User: How does a nanobody grip a site that mixes greasy side chains, charges and a glycine-containing loop? The target is YgiN, a quinol monooxygenase from Pseudomonadota.

Target sequence: MTIIVAGKLLLKAGMREEFIEKSIPAILLARQNKACVDFSVSPDSVDANRVNIFEQWTTEEALTKFRDSGPESDTLSMVEVVDIKEFTL

Starting nanobody: DVQLQESGGGLVQAGGSLRLSCAASGSPLVFLTVGWWRQAPGKEREFVARINVNGIITLADSVKGRFTISIDSAENTLALQMNRLKPEDTAVYYCFASLLGPYWGQGTQVTVSS

This is the structural model for those sequences.
Amino acid sequence: MTIIVAGKLLLKAGMREEFIEKSIPAILLARQNKACVDFSVSPDSVDANRVNIFEQWTTEEALTKFRDSGPESDTLSMVEVVDIKEFTL
Amino acid sequence: DVQLQESGGGLVQAGGSLRLSCAASGSPLVFLTVGWWRQAPGKEREFVARINVNGIITLADSVKGRFTISIDSAENTLALQMNRLKPEDTAVYYCFASLLGPYWGQGTQVTVSS
Repeated sequence: MTIIVAGKLLLKAGMREEFIEKSIPAILLARQNKACVDFSVSPDSVDANRVNIFEQWTTEEALTKFRDSGPESDTLSMVEVVDIKEFTL
Repeated sequence: DVQLQESGGGLVQAGGSLRLSCAASGSPLVFLTVGWWRQAPGKEREFVARINVNGIITLADSVKGRFTISIDSAENTLALQMNRLKPEDTAVYYCFASLLGPYWGQGTQVTVSS
């Protein structure tokens, strides 16, 4: 099973650098998970307030556990719009 | 600042109903993974219900047919309707919203007396 999580986040003005910095622990944790093939949070080349999300997981269980578990994240306060979807291949 | 504020907990007799509410401020709930977990005394935290980023609902087997989860996007609230409650549903119920990791509410106590 292959699950892709992809899309964009629109951030509050001026917060992109801090958002990416504070996302690094989650990125590293995900990349250490053997069910996580890839996990990235990238600045958009055109919109300064946008980041692009890409995740690839081998099981729904691992993705769900990652979303539901782990240390509390304080990145949500920087986000104005969430436009992310899951695709099961 | 993002805040998740649960309400609607309390004491109810077995067979009764409660509706939990989770009001979010500082971020929209739609298009996040959102849901409820619970923790009974002396037990590990247990999954109850989730709405994923696509709007797909998953319920734990122990609550299927009895619990319903929904979002009111206009009020930016997550709800859990709990019907036909049993003593084993007694727990602290936590709402959560997840982007790259979970953000938890403080919890609301549900106690179901026999």

Expert: It must cover the hydrophobic surface while giving buried polar groups a partner. Every structure and outcome here is computed, with no assay behind it. Numbering runs sequentially along each chain. Swapped residues are always the nanobody's, and those they touch are the target's.

User: Take isoleucine in place of Gly26, valine in place of Phe96 and tryptophan in place of Leu100. Gly26 grazes target Lys12, Ser77 and Val79, Phe96 meets Asp68, and Leu100 meets Ser23 and Phe39. Does this strengthen, weaken or preserve binding?

Expert: Roughly preserves it, by this estimate, so the start remains the running best. The tryptophan fills a pocket including target Phe19, Phe39, Val41 and Ile53 and hydrogen-bonds to Glu55. Ile26 reaches Leu76, but nanobody Val2 and Ser27 leave it, and Val96 loses Asp68. Gains and losses may cancel.

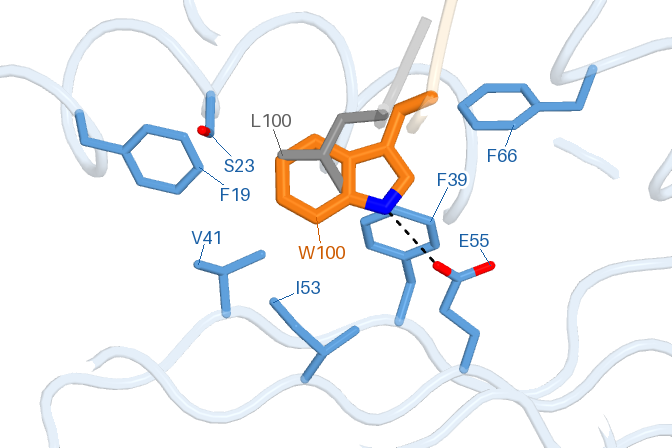
Tryptophan in place of Leu100 near Phe19, Phe39 and Glu55, with the old side chain gray, the new orange and target residues blue. Each close-up shows one of several predicted models, with close polar atoms joined by dashes; only those that persist from model to model count as bonds in the text.

User: Asn54 hydrogen-bonds to target Glu86's backbone, and Leu99 rests on Leu9, Phe19 and Leu76. Is binding worse or better with tryptophan in place of Asn54 and isoleucine in place of Leu99?

Expert: Far worse, most likely. No reliable complex emerges. Losing the amide or branching the leucine nearer its backbone could spoil the fit.

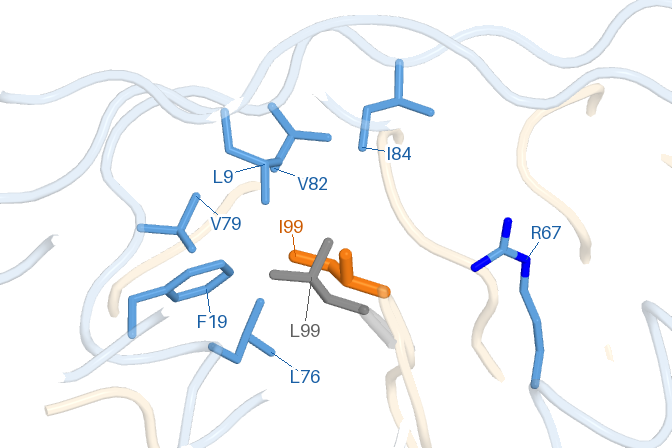
Isoleucine in place of Leu99, with Leu9, Phe19 and Leu76.

User: Consider valine in place of Ser27, proline in place of Phe31, tyrosine in place of Asn52 and phenylalanine in place of Tyr103. Ser27 touches target Leu76 and Phe31 touches Val82; Asn52 brushes Glu86, and Tyr103 brushes Glu72 and Ser73. Does this variant bind more tightly than the running best?

Expert: No, less tightly in the prediction, and its placement is uncertain. Proline might distort CDR1.

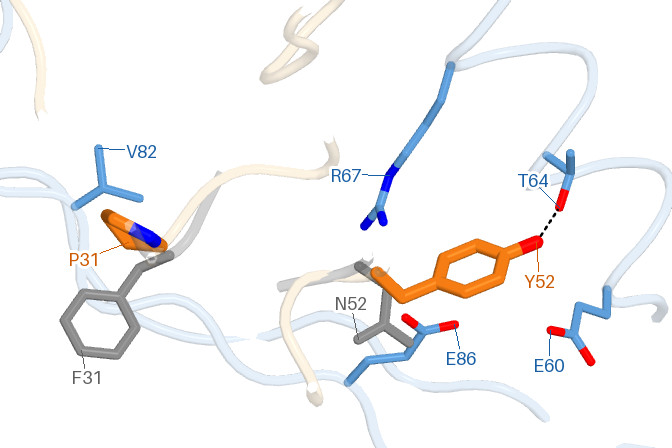
Tyrosine in place of Asn52 and proline in place of Phe31, with Val82 and Glu86.

User: What about tryptophan in place of Phe31, tyrosine in place of Phe96, threonine in place of Leu100 and tyrosine in place of Gly101? The originals meet target Val82, Asp68, Ser23 and Phe39, with Gly101 skimming Arg67 and Ser73. Does affinity fall?

Expert: Yes, predicted affinity falls sharply, with no trustworthy docking. Threonine may underfill the pocket, or a ring replacing glycine may crowd CDR3.

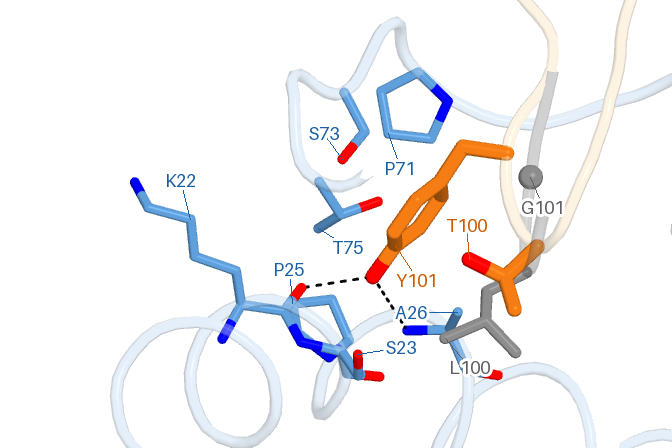
Tyrosine in place of Gly101 and threonine in place of Leu100, with Ser23, Ala26 and Ser73.

User: Ser98 hydrogen-bonds to target Arg67's backbone, while Ser27, Phe96 and Gly101 sit as before. Is association disrupted by tyrosine in place of Ser27, leucine in place of Phe96, proline in place of Ser98 and serine in place of Gly101?

Expert: Yes, severely, in the model, which finds no dependable arrangement. Proline cannot donate a hydrogen bond, one possible cause.

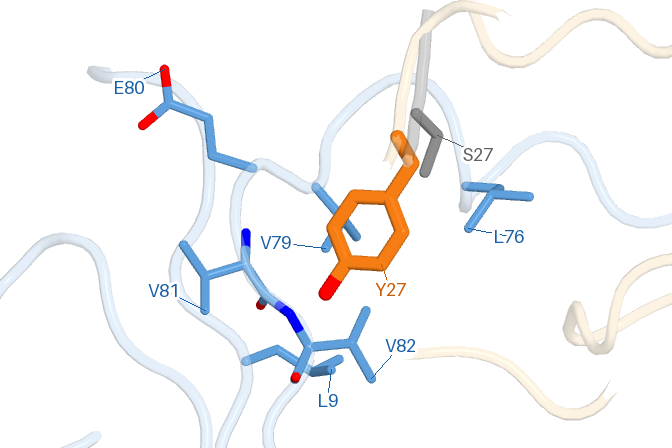
Tyrosine in place of Ser27, laid onto the earlier design's pose, with Leu76 and Val79.

User: Pro102 lies against target Asp68 and Ser69 and bonds backbone to backbone with Ser73. Gly26 and Ser27 sit near Ser77 and Leu76, and Asn52 near Glu86. What's your estimate for leucine in place of Gly26, histidine in place of Ser27, leucine in place of Asn52 and glycine in place of Pro102?

Expert: Binding weakens greatly, by this estimate, and the pose is unresolved. Glycine may leave CDR3 too floppy.

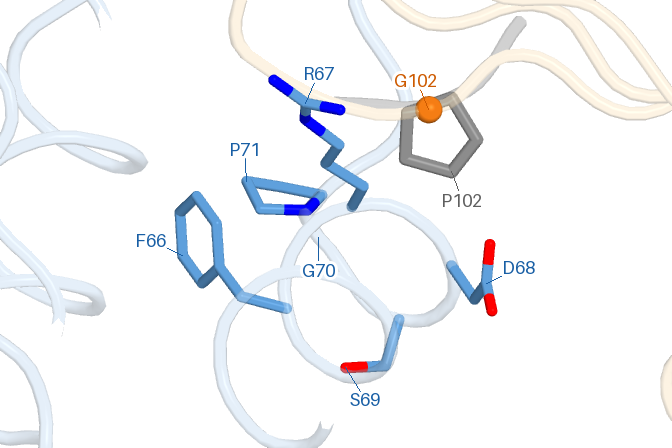
Glycine in place of Pro102, with Asp68, Ser69 and Gly70.

User: Is binding worse or better with glycine in place of Phe31, histidine in place of Asn54, isoleucine in place of Leu99 and asparagine in place of Leu100? The originals touch target Val82, Glu86, Leu9 and Phe39, respectively.

Expert: Worse, most likely, without a credible complex. Polar asparagine plausibly suits the greasy pocket poorly.

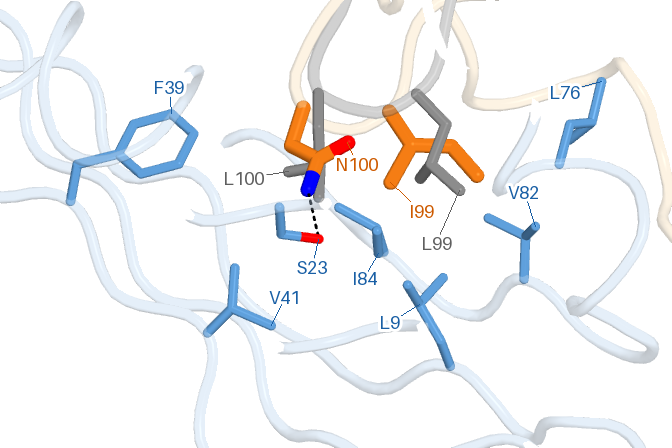
Asparagine in place of Leu100 and isoleucine in place of Leu99, with Leu9, Phe39 and Val41.

User: Ser27 and Leu32 touch target Leu76, Leu32 also meets Val82, Pro28 skims Val79 and Glu80, and Val53 covers Ile84 through Glu86. Is binding tighter with alanine in place of Ser27, glutamate in place of Pro28, glutamate in place of Leu32 and leucine in place of Val53?

Expert: No, it is predicted to be looser, with no settled orientation. Burying Glu32 against hydrophobic residues could be costly.

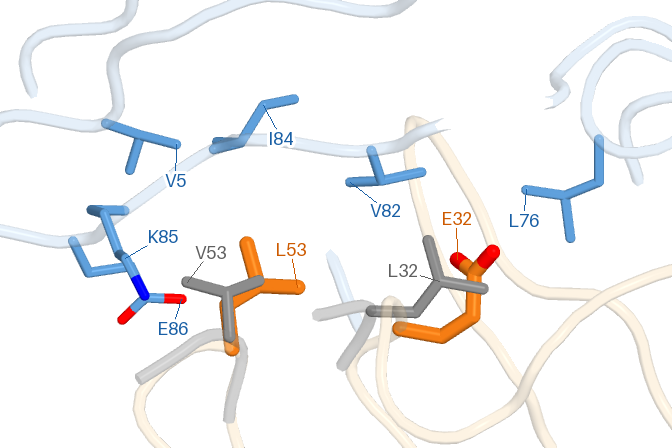
Leucine in place of Val53 and glutamate in place of Leu32, with Leu76, Val82 and Ile84.

User: Arg50 touches target Thr64 and forms a salt bridge with Asp68, which Phe96 also meets. Do proline in place of Arg50 and histidine in place of Phe96 reduce affinity?

Expert: Yes, modelled affinity decreases. His96 keeps Asp68 and bonds to Arg67's backbone, but nanobody Ser98 loses its bond there, and Pro50 makes no lasting contact. The missing salt bridge is a likely contributor.

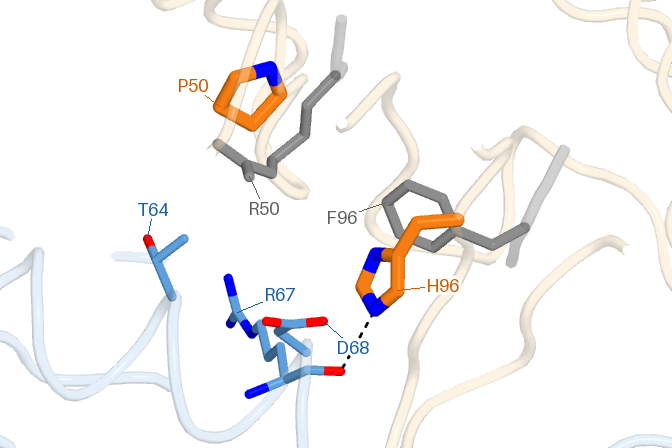
Histidine in place of Phe96 and proline in place of Arg50, with Thr64, Arg67 and Asp68.

User: Take leucine in place of Phe31, glutamate in place of Thr33, leucine in place of Arg50 and arginine in place of Pro102. Phe31 meets target Val82, Thr33 grazes Arg67 and Glu86, and the other two touch Asp68. Is association disrupted?

Expert: Yes, heavily, as computed, and the geometry is unreliable. Again the arginine that pairs with Asp68 is gone, which may matter.

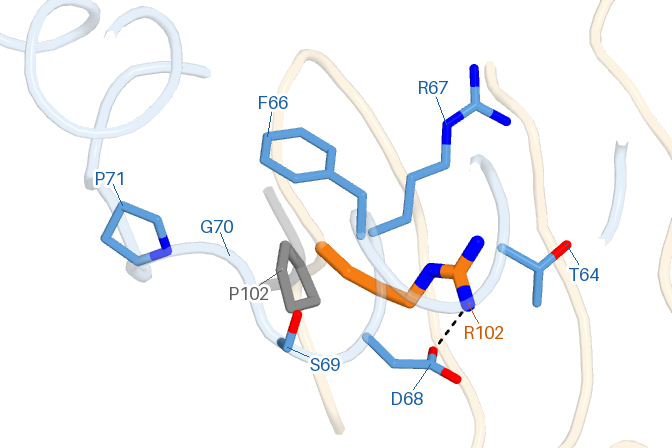
Arginine in place of Pro102, with Asp68, Ser69 and Gly70.

User: Arg50 and Phe96 share target Asp68, and Val53 lies on Ile84 through Glu86. What's your estimate for lysine in place of Arg50, glutamate in place of Val53 and arginine in place of Phe96?

Expert: Much weaker binding, by this estimate, with no convincing fit. Keeping positive charge at 50 doesn't suffice here; perhaps Glu53 repels target Glu86.

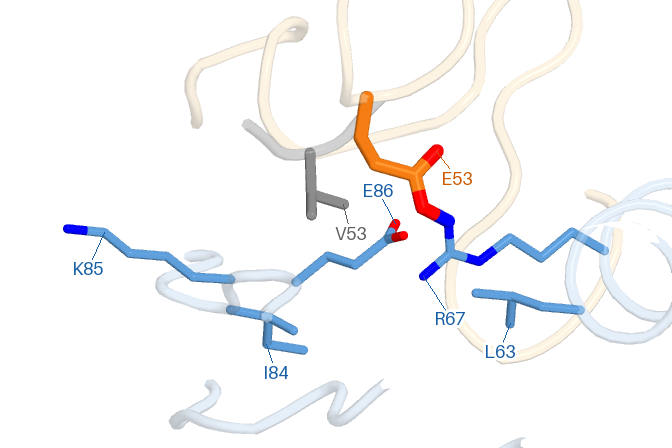
Glutamate in place of Val53, with Ile84, Lys85 and Glu86.

User: Asn52 brushes target Glu86, and Ser98 bonds to Arg67's backbone. Is binding worse or better with histidine in place of Asn52 and glutamate in place of Ser98?

Expert: Far worse, most likely, and the model cannot place it firmly. Glutamate lacks serine's donor hydroxyl and might repel Asp68.

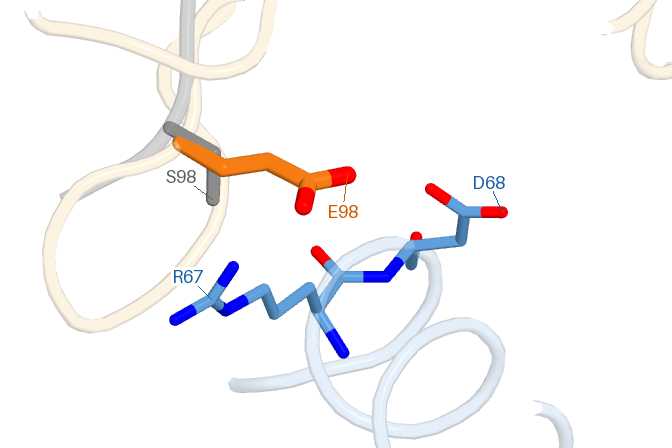
Glutamate in place of Ser98, with Arg67 and Asp68.

User: Leu32 meets target Leu76 and Val82, while Ile56 has no consistent partner. Is binding tighter with isoleucine in place of Leu32 and glutamate in place of Ile56?

Expert: Yes, tighter in the prediction, making this the running best. Ile32 keeps both contacts, and Glu56 sits near the like-charged Glu86, so the contacts don't explain the gain.

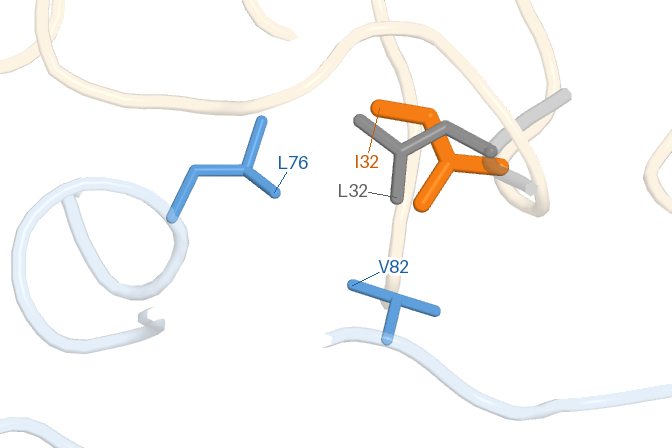
Isoleucine in place of Leu32, with Leu76 and Val82.

User: On that design, consider arginine in place of Pro28, alanine in place of Val30, leucine in place of Val34 and threonine in place of Pro102. Pro28 skims target Val79, Glu80 and Val82, Val30 skims Val82, Val34 has no steady partner, and Pro102 covers Asp68 through Gly70. Does affinity fall?

Expert: No, predicted affinity rises greatly, and all four swaps carry forward. Thr102 hydrogen-bonds to Gly70's backbone and pairs its own backbone with Pro71 and Ser73. Unlike proline, threonine offers hydroxyl and NH donors, which probably suit this loop. The other three make little or no contact, though nanobody Ser27 gains bonds to the Leu76 and Val79 backbones. No swap is isolated.

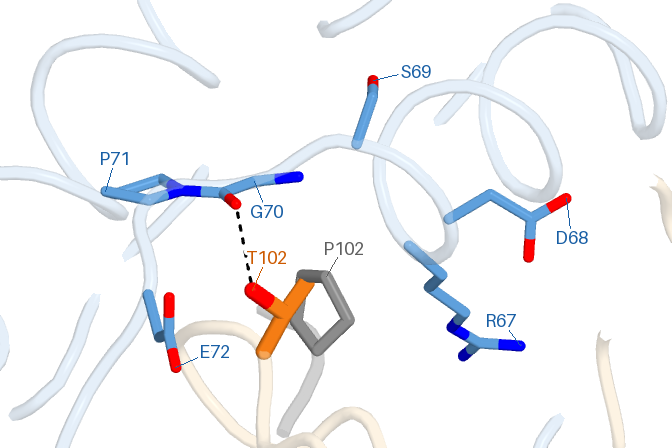
Threonine in place of Pro102, with Ser69, Gly70 and Pro71.

User: Leu29 has no regular contact, Phe31 rests on target Val82, and Thr33 grazes Arg67. Is association disrupted by isoleucine in place of Leu29, alanine in place of Phe31 and serine in place of Thr33?

Expert: No, association is predicted to improve, and this becomes the running best. The new side chains hardly touch the target, but nanobody Ala30 now meets Val82 and Ile32 reaches Arg67 and Ile84, while Ser27 loses those backbone bonds. Smaller residues may let CDR1 reseat.

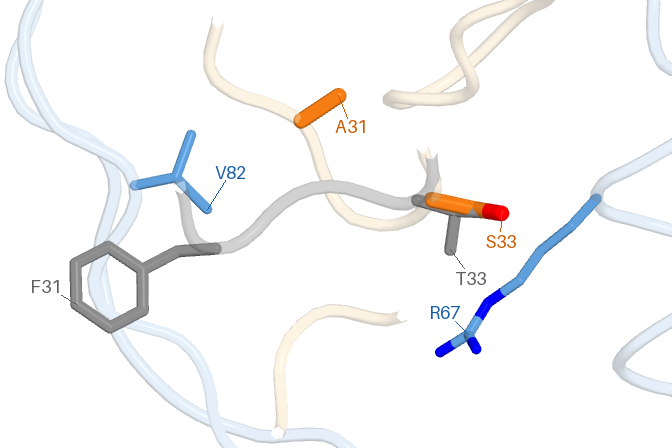
Alanine in place of Phe31 and serine in place of Thr33, with Arg67 and Val82, the old binder laid onto the new pose.

User: Asn54 still bonds to target Glu86, and Gly101 skims Ala26, Pro71 and Ser73. What's your estimate for glutamate in place of Asn54 and phenylalanine in place of Gly101?

Expert: Binding weakens markedly, by this estimate. The ring presses on those residues and Ser23, but Glu54 loses the bond and merely brushes Lys85, and nanobody Gln3 and Leu4 leave Leu76. Charge repulsion or a displaced binder could be responsible.

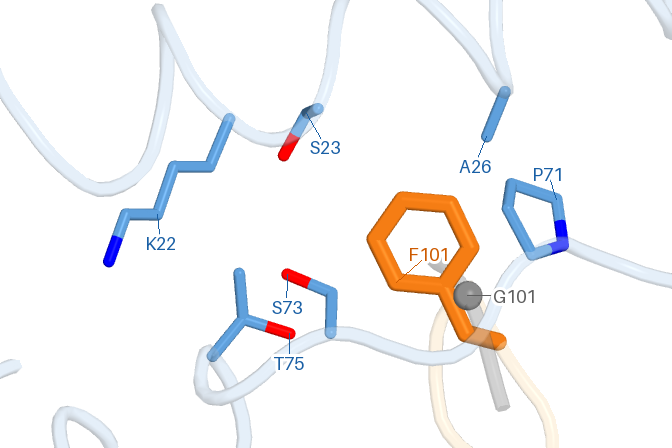
Phenylalanine in place of Gly101, with Ser23, Ala26, Pro71 and Ser73.

User: Phe96 meets target Asp68, Leu99 meets Leu9 and Val79, Gly101 skims Pro71, and Tyr103 covers Ser73 through Leu76, hydrogen-bonding to Thr75. Is binding worse or better with tyrosine in place of Phe96, phenylalanine in place of Leu99, tryptophan in place of Gly101 and glutamate in place of Tyr103?

Expert: Far worse, most likely. Trp101 spreads over the target's loop, but Tyr96 loses Asp68, Phe99 leaves Leu9, and Glu103 only grazes Ser73. The added bulk apparently cannot repay those losses.

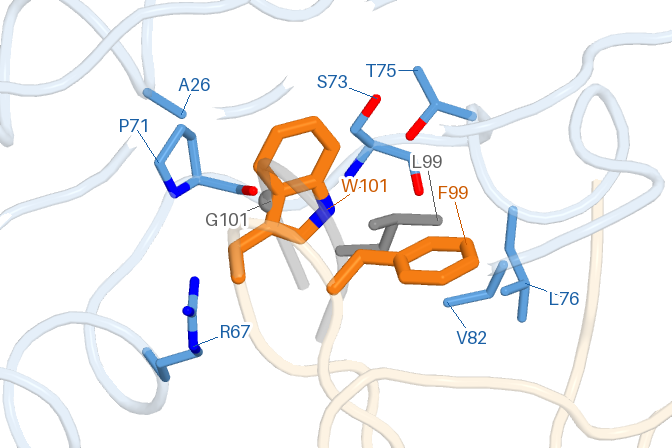
Tryptophan in place of Gly101 and phenylalanine in place of Leu99, with Pro71, Thr75 and Leu76.

User: With Asn54 on target Glu86 and Leu99 on Leu9 and Val79, do threonine in place of Asn54 and isoleucine in place of Leu99 tighten binding?

Expert: No, it is predicted to be much looser. Ile99 keeps both partners and adds Leu76, whereas Thr54 touches Glu86 without the hydrogen bond, and nanobody Gln3 loses its contacts. The missing bond is a suspect, but Ile99 never appears without an Asn54 swap.

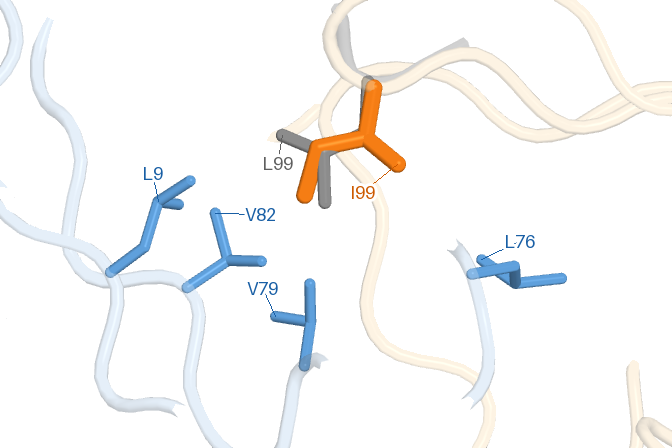
Isoleucine in place of Leu99, with Leu9, Leu76 and Val79.

User: Which design is best overall?

Expert: The one carrying Arg28, Ile29, Ala30, Ala31, Ile32, Ser33, Leu34, Glu56 and Thr102. Its predicted binding is far better than the start's, with a confidently modelled interface.

Final sequence: DVQLQESGGGLVQAGGSLRLSCAASGSRIAAISLGWWRQAPGKEREFVARINVNGEITLADSVKGRFTISIDSAENTLALQMNRLKPEDTAVYYCFASLLGTYWGQGTQVTVSS

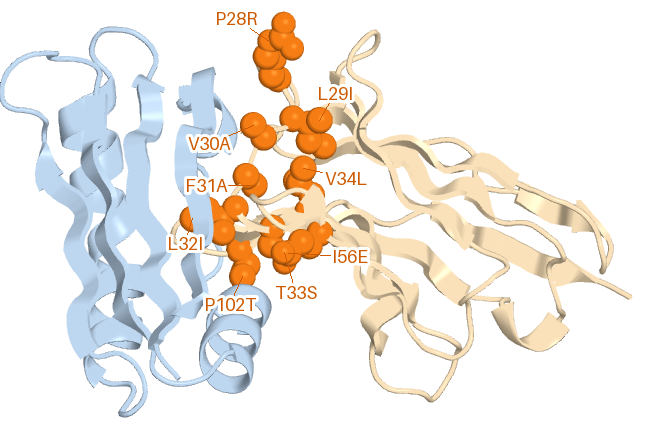
The final complex, with target pale blue, binder pale orange and side chains that differ from the start as orange spheres.

User: What does this target want from a binder?

Expert: The predictions favor hydrophobic side chains in CDR3: Leu99 against target Leu9 and Val79, and Leu100 in the Phe19, Phe39 and Val41 pocket, where tryptophan also fits. They favor polar partners around these: Thr102 and Tyr103 along the target's Gly70 to Thr75 loop, Ser98 at Arg67's backbone, Arg50 at Asp68 and Asn54 at Glu86's backbone. Compact nonpolar Ala30, Ile32 and Val53 cover target Val82 and Ile84.

They disfavor variants that replace Arg50, Asn54 or Ser98, enlarge Gly101, make position 100 small and polar, or put acids at 32, 53 or 103. Since swaps always come in groups, each preference remains an inference.